# Substitutions in a minibinder against an alphaproteobacterial thioesterase domain-containing protein

Target, the thioesterase domain-containing protein: MDEVEDQIPDPPEGFVRSEGRGAYSGHNGPYFHRAIQGETTEQAFFALPRHANGLGLVHGGMLTSFLDGLMGAAVFRAARRPGVTIHLSVDFLHMGRVGEWVMGESHVTRLTREVAFVEGRAYVGRRDVVRGSGVFKLMHRRD

Starting 90-residue minibinder: GKLTKKEEKALKDLKELLRQILAGLYVFIEPKLKGDTVTIKVYVMNGDNSKKIIKKIKKRTSENIDKMKETLYAASGKRFKLKLKIIDFN

The predicted pose of the binder on its target:
Amino acid sequence: MDEVEDQIPDPPEGFVRSEGRGAYSGHNGPYFHRAIQGETTEQAFFALPRHANGLGLVHGGMLTSFLDGLMGAAVFRAARRPGVTIHLSVDFLHMGRVGEWVMGESHVTRLTREVAFVEGRAYVGRRDVVRGSGVFKLMHRRD
Amino acid sequence: GKLTKKEEKALKDLKELLRQILAGLYVFIEPKLKGDTVTIKVYVMNGDNSKKIIKKIKKRTSENIDKMKETLYAASGKRFKLKLKIIDFN
């Protein structure tokens, strides 16, 4: 059913639509990313009505899943290995609203052989919307 | 260390070029120099569509191989062999 198409304005400068993020992203996206100094370190989504509750506020679950994806990408960047979320803590600081570009960034604060500790945030302009931390178990490649 | 300042610049410049060549693809790019060879590691981070993404990576890198070699030469004064290594966890 493609009767209603998502209306997404041009993304903020430097962002491009991400391809190849998988089935979850296909249902809950689209997502966008930007590289800083040759690496992808920022992501974004445009808040659509389907991302929000009945009050036009971006659903906390959408923000949580966005942050989880940000953190997973940061873990992959730092460890060159995929990570699986074992813990995610999220503080909802301000509201996000339909019609806004929600941007996010994340970085690994500590990396061990088995575990990555991660921090991240999502924001609209200068307004922090969500802040969080995560713990990821690193997946091992077969020997 | 192990890389000269010119070689570090060459890898940095190559990485920026690769970011442009592979724009839009949800990948992580890591060029590495060892001996006379620059290996371009491209990590496909997620997805059921990895075959399509891998095909695009191969096509775009092959279409731009001369530009990549020129970028490395301009910064380093050296001509390296280029090798593509795609890392897919699916």

The target site spans Val16 to Ser25, a patch around His33, Ile36 and Gln43, and a helix bearing Phe76 and Arg77, followed by loop residues Arg80 to Pro82. All structures and binding effects here are computed, and none has been tested experimentally. Each design modifies the incumbent, the best binder so far, and substitutions carry forward only where stated.

## Phe28His and Tyr43Ser

On the binder's first two strands, Phe28 rests against target Phe76 and Arg77, and Tyr43 against target Phe76 and Arg80. Replacing both is predicted to weaken binding. No reliable pose emerges, but lost aromatic surface is a plausible cause.

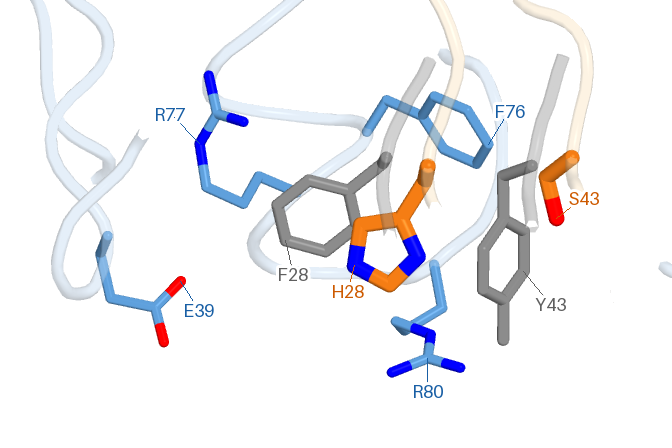
Phe28His and Tyr43Ser near target Phe76, Arg77 and Arg80, with old side chains gray, new ones orange and target residues blue. Each close-up shows one of several predicted models, with close polar atoms joined by dashes; some don't hold up in repeat predictions, and the text doesn't count them.

## Gly47Asn and Phe89Asn

In the binder's loops, Gly47 grazes target Gly22, while Phe89 meets target Phe76, Pro82 and Arg141. The pair is predicted to be tolerated, without gain. Asn47 and Asn89 hydrogen-bond to the target backbone at Gly20 and Arg80, respectively, perhaps offsetting lost contact with Phe76.

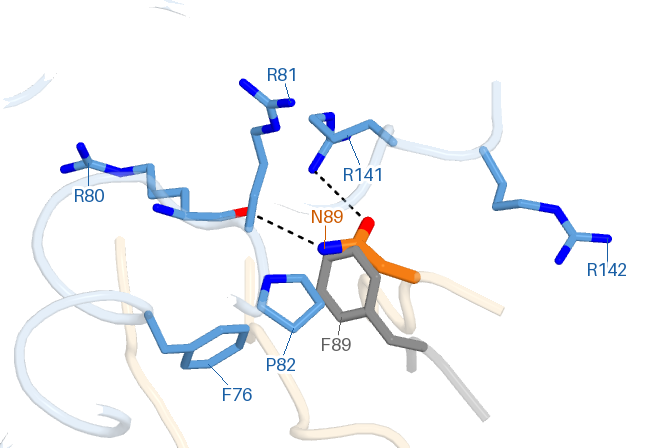
Phe89Asn near target Phe76, Arg80, Pro82 and Arg141.

## Phe28His

Binder Phe28, against target Phe76 and Arg77, now changes alone. The substitution is computed to be unfavorable. The pose is uncertain, though a smaller, more polar ring may suit this surface poorly.

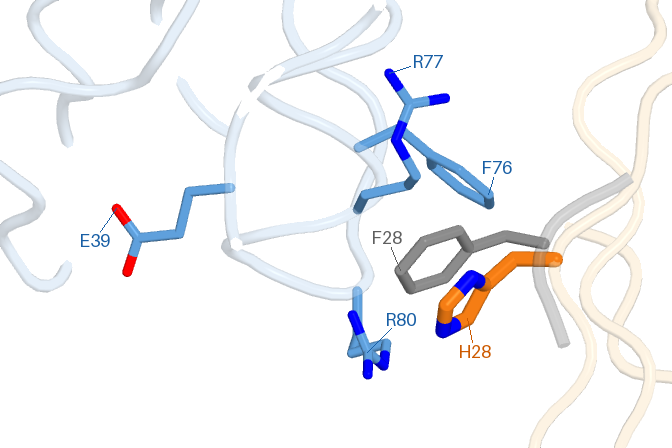
Phe28His near target Phe76, Arg77 and Arg80.

## Phe28Tyr and Tyr43Glu

Both binder strand aromatics touching target Phe76 change, one gaining a hydroxyl and the other becoming acidic. This design is predicted to destabilize the complex. Without a dependable pose, contacts cannot explain the loss.

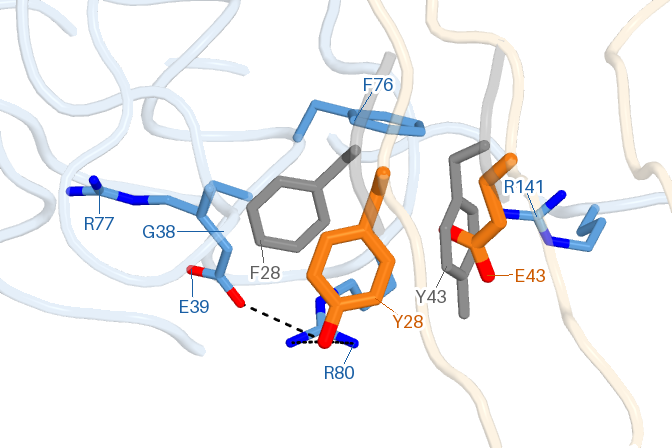
Phe28Tyr and Tyr43Glu near target Phe76, Arg77 and Arg80.

## Gly24Arg

Binder loop residue Gly24 shares a backbone hydrogen bond with target Glu19. Arginine leaves predicted binding about the same and is not retained. Its contacts cannot be placed with confidence.

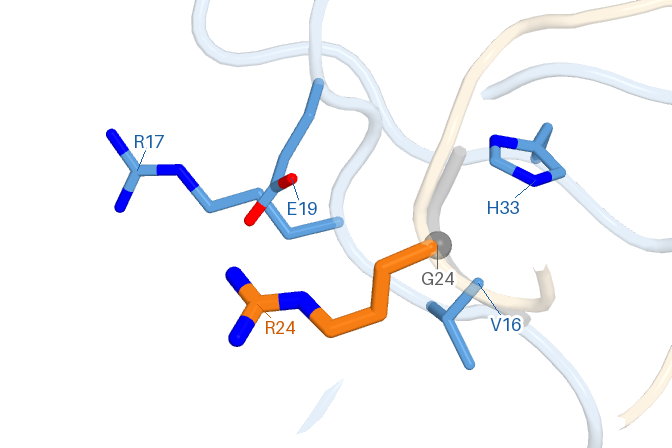
Gly24Arg near target Val16, Glu19 and His33.

## Arg19Gln and Gly24Arg

Arg19, in the binder's first helix, leans on target Ala35, while binder Gly24 bonds to target Glu19. Changing both is predicted to be advantageous, and this design becomes the incumbent. Gln19 hydrogen-bonds to target Gln37 and the Ile36 backbone. Arg24 keeps the backbone bond and also lies against target Glu19. Since Gly24Arg alone is neutral, glutamine's new bonds probably matter, at least alongside Arg24.

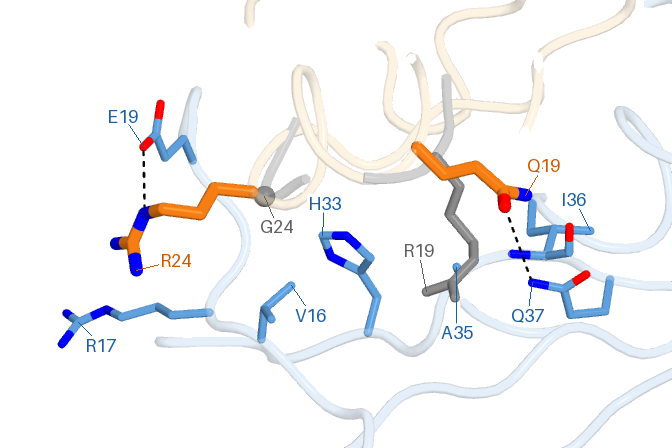
Arg19Gln and Gly24Arg near target Glu19, Ala35, Ile36 and Gln37.

## Phe28Tyr and Asp48Gly

Binder Phe28 now contacts target Ile36 and Arg77, while binder loop residue Asp48 touches target Gly22 and hydrogen-bonds to Ser25. The substitutions are computed to be neutral together. Tyr28 keeps the ring contacts and adds a hydrogen bond to target Arg77, possibly balancing the bond lost with Asp48.

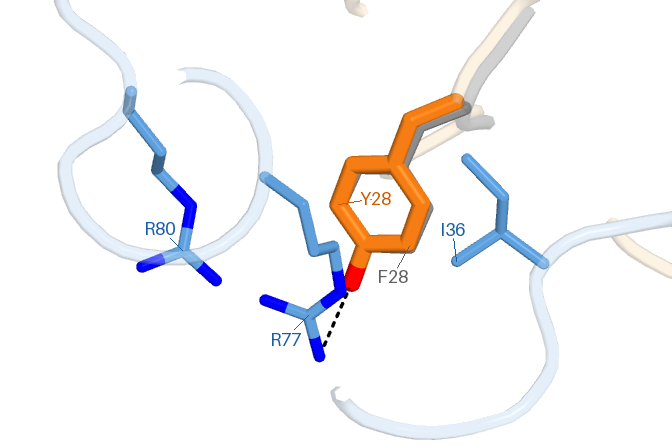
Phe28Tyr near target Ile36, Arg77 and Arg80.

## Arg60Glu and Asp88Trp

Arg60, in the binder's second helix, forms a salt bridge with target Glu19, and binder loop residue Asp88 skims target Phe76 and Arg141. Their replacement is predicted to be tolerated. Neither new residue holds a steady target contact, suggesting that this bridge is dispensable.

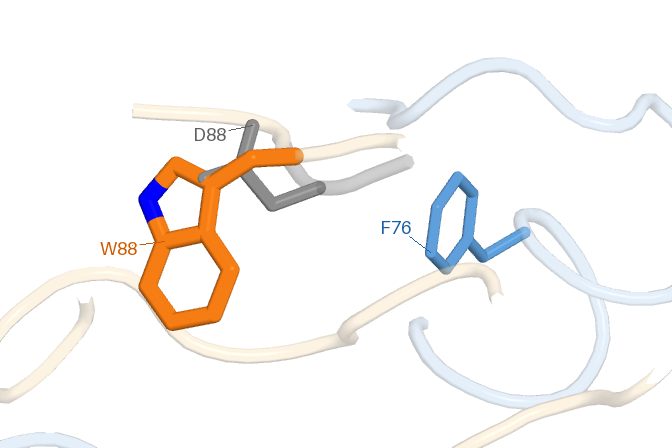
Asp88Trp near target Phe76.

## Phe89Val

Binder Phe89 sits against target Phe76 and Pro82. Valine here is predicted to weaken binding. It still reaches both, plus target Arg141, but a short, branched side chain probably covers them less fully. Binder Tyr26 also stops resting on target Gln43.

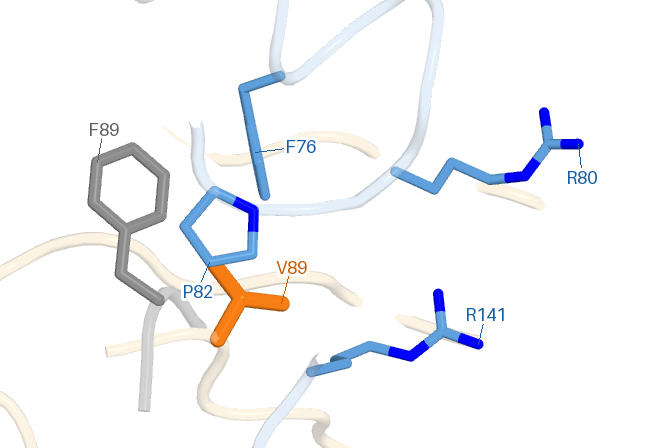
Phe89Val near target Phe76, Pro82 and Arg141.

## Glu30Ala and Phe89Leu

Glu30, on the binder's first strand, pairs with target Arg80, while Phe89 covers target Phe76 and Pro82. The combination is predicted to be severely damaging. No trustworthy pose results. Alanine cannot form the salt bridge, but its effect is inseparable from losing the ring.

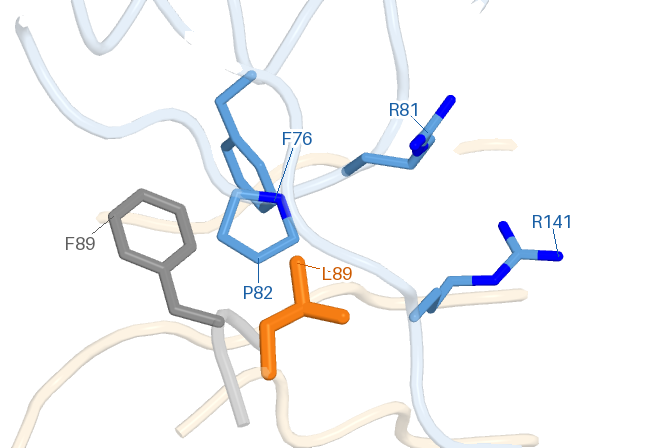
Phe89Leu near target Phe76, Arg81 and Pro82.

## Arg24Lys and Asp48Gly

Binder Arg24 lies along target Glu19, and binder Asp48 engages target Gly22 and Ser25. Substituting both is computed to be unfavorable. Lys24 retains the backbone bond and reaches target Val16, but Gly48 has no steady contact and binder Arg60 loses its salt bridge. Either substitution could be responsible.

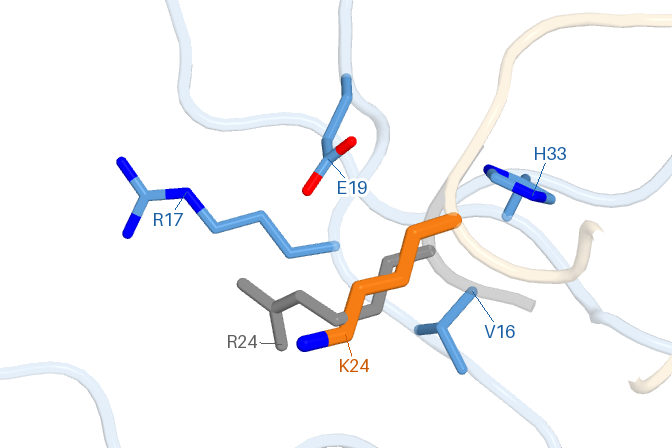
Arg24Lys near target Val16 and Glu19.

## Arg24His and Asn90Glu

Binder Arg24 contacts target Glu19, while the terminal Asn90 only brushes target Arg142. These substitutions are predicted to destabilize the complex. His24 preserves the Glu19 contacts and adds target Val16, and Glu90 remains peripheral, so the contacts leave the result unexplained.

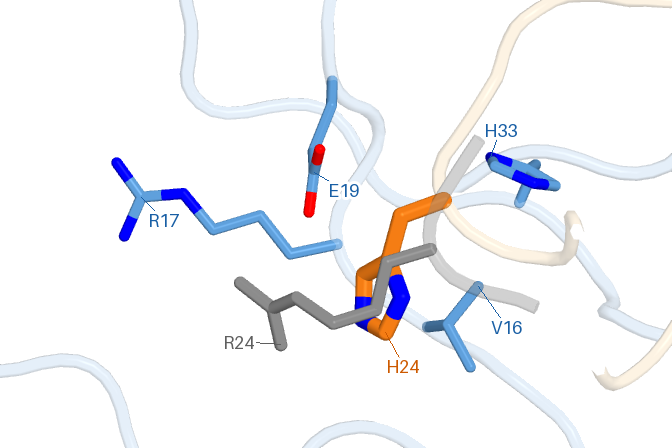
Arg24His near target Val16 and Glu19.

## Phe28Asp

Binder Phe28 rests on target Ile36 and Arg77. Aspartate is predicted to be damaging. It trades those contacts for a salt bridge with target Arg80, which apparently cannot replace a broad aromatic face.

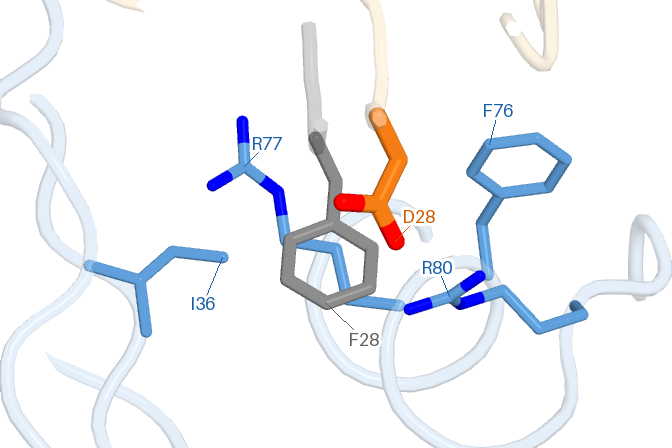
Phe28Asp near target Ile36, Arg77 and Arg80.

## Asn46Glu

Binder loop residue Asn46 scarcely reaches target Ser25. Glutamate is predicted to strengthen binding and carries forward into the incumbent. Glu46 forms a salt bridge with target Arg21 and a hydrogen bond with Ser25, likely because it adds both reach and complementary charge.

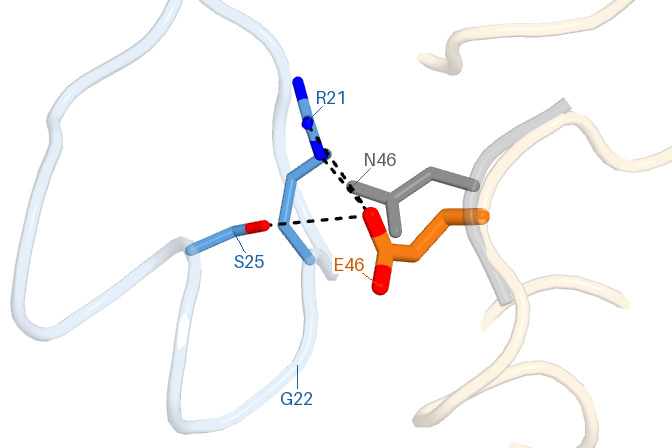
Asn46Glu near target Arg21, Gly22 and Ser25.

## Val44Ile

Val44, on the binder's second strand, has only glancing contact with target Phe76. Isoleucine is predicted to be tolerated, and the incumbent stands. Its contact is equally marginal, so the extra carbon seems to offer the interface little.

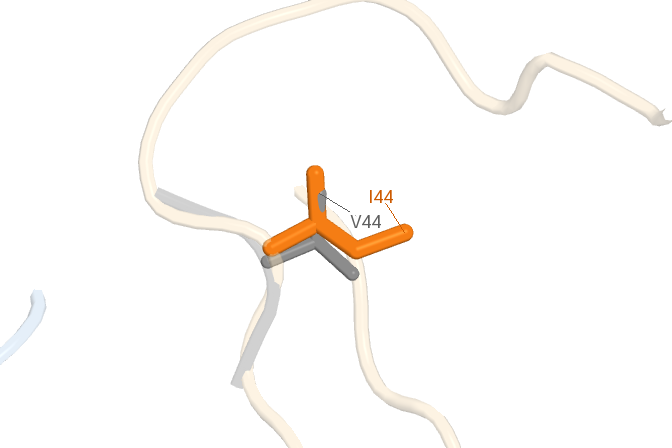
Val44Ile, with no target residue close enough to draw.

## Val44Ile and Asp48Gly

The peripheral Val44 changes together with binder Asp48, which touches target Gly22 and hydrogen-bonds to the target's Ala23 backbone. The pair is computed to be favorable, and both enter the incumbent. Ile44 stays marginal and Gly48 has no steady contact, but binder Gln19 and Gln20 settle against target Ile36.

Since Val44Ile alone is neutral, Gly48 appears to help in this setting. It may relax the loop or relieve repulsion with binder Glu46, which the earlier Gly48 designs lack.

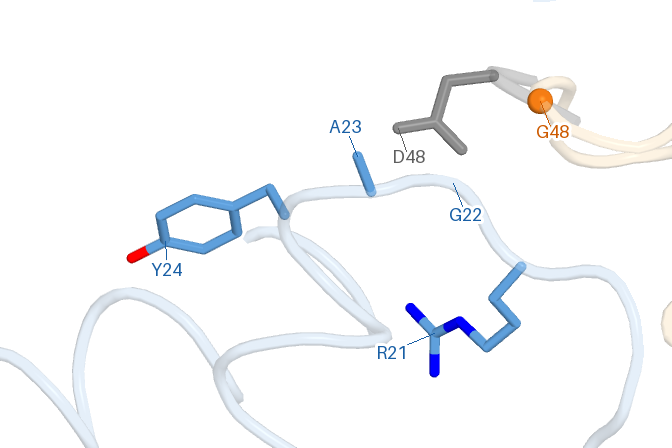
Asp48Gly near target Arg21, Gly22, Ala23 and Tyr24.

## Arg24His and Tyr26Asn

Binder loop residues Arg24 and Tyr26 both bond to the target's Glu19 backbone. Arg24 also touches target Val16, while Tyr26 lies against target Arg21 and hydrogen-bonds to Gln43. Replacing them is predicted to weaken binding greatly. His24 keeps its predecessor's contacts, whereas Asn26 hardly reaches the target. This suggests that the missing tyrosine matters, although it is not tested alone.

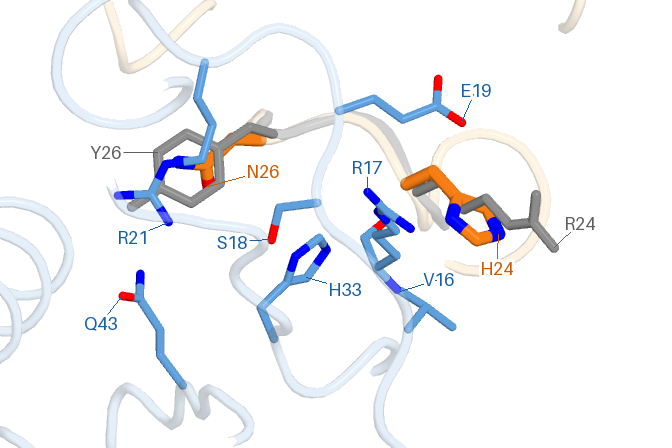
Arg24His and Tyr26Asn near target Val16, Glu19, Arg21 and Gln43.

## Ala23Met and Glu46Leu

The backbone of binder loop residue Ala23 bonds to target His33, while binder Glu46 engages target Arg21, Gly22 and Ser25. This design is computed to be strongly unfavorable. Met23 keeps its bond and adds target Val16, whereas Leu46 shifts to target Pro82. Losing glutamate's polar contacts is a plausible cause, though methionine may contribute.

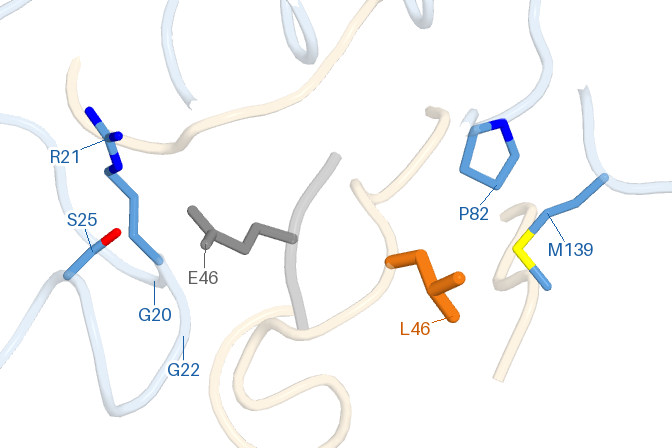
Glu46Leu near target Arg21, Ser25 and Pro82.

## Tyr26Glu and Glu46Gln

Binder Tyr26 and Glu46 both contact target Arg21, and hydrogen-bond to target Gln43 and Ser25, respectively. Their substitution is predicted to destabilize the complex severely. Glu26 bridges to target Arg21 and bonds to Gln43 but loses the backbone bond with target Glu19, and Gln46 has no lasting contact. Relocating the negative charge apparently cannot replace the original arrangement of ring and acid.

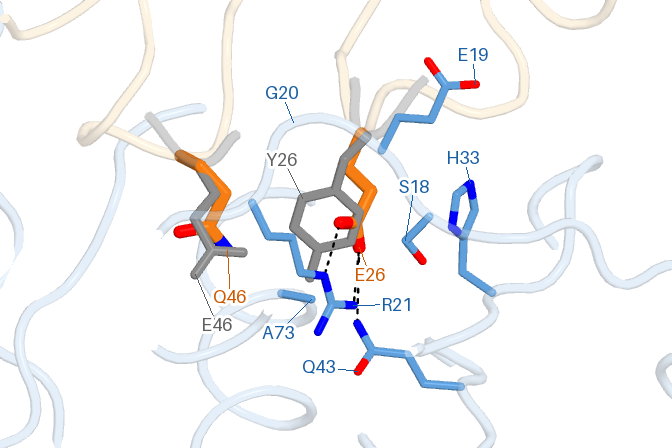
Tyr26Glu and Glu46Gln near target Glu19, Arg21, His33 and Gln43.

## Arg19Gln, Gly24Arg, Val44Ile, Asn46Glu and Asp48Gly combined

The best design overall carries these five substitutions and is predicted to bind far better than the start, with a confidently modeled interface.

Final sequence: GKLTKKEEKALKDLKELLQQILARLYVFIEPKLKGDTVTIKVYIMEGGNSKKIIKKIKKRTSENIDKMKETLYAASGKRFKLKLKIIDFN

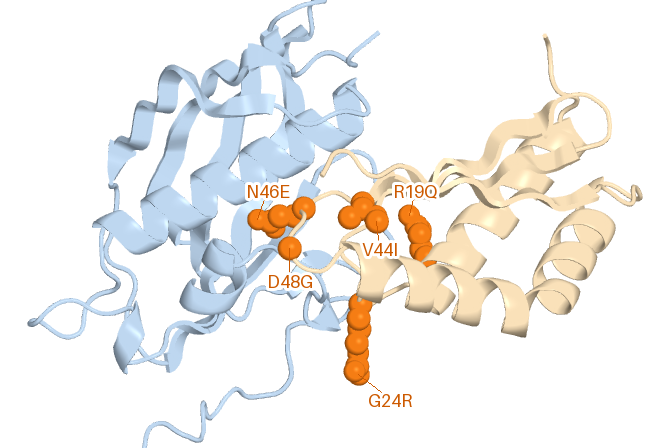
The final complex, with the target pale blue, the binder pale orange and side chains that differ from the start as orange spheres.

Around target Phe76 to Pro82, the predictions favor aromatics at binder positions 28, 43 and 89, supported by nonpolar Met45 and by Glu30 opposite target Arg80. Along target Glu19 to Ser25, they favor backbone pairing through binder Arg24 and Tyr26, with the tyrosine ring and binder Glu46 both meeting target Arg21. Binder Ile53 and Lys56 also contact target Glu19 but are never varied. Within the binder, Gln19 is favored alongside Arg24, and Gly48 alongside Ile44 and Glu46.

The predictions argue against histidine or aspartate at binder position 28 and valine at 89. On evidence from paired substitutions only, they also discourage replacing binder Arg24, Tyr26, Glu30, Tyr43 or Glu46. Added charge is favored where it gives a lightly engaged position a partner, and disfavored where it displaces an aromatic ring from the interface.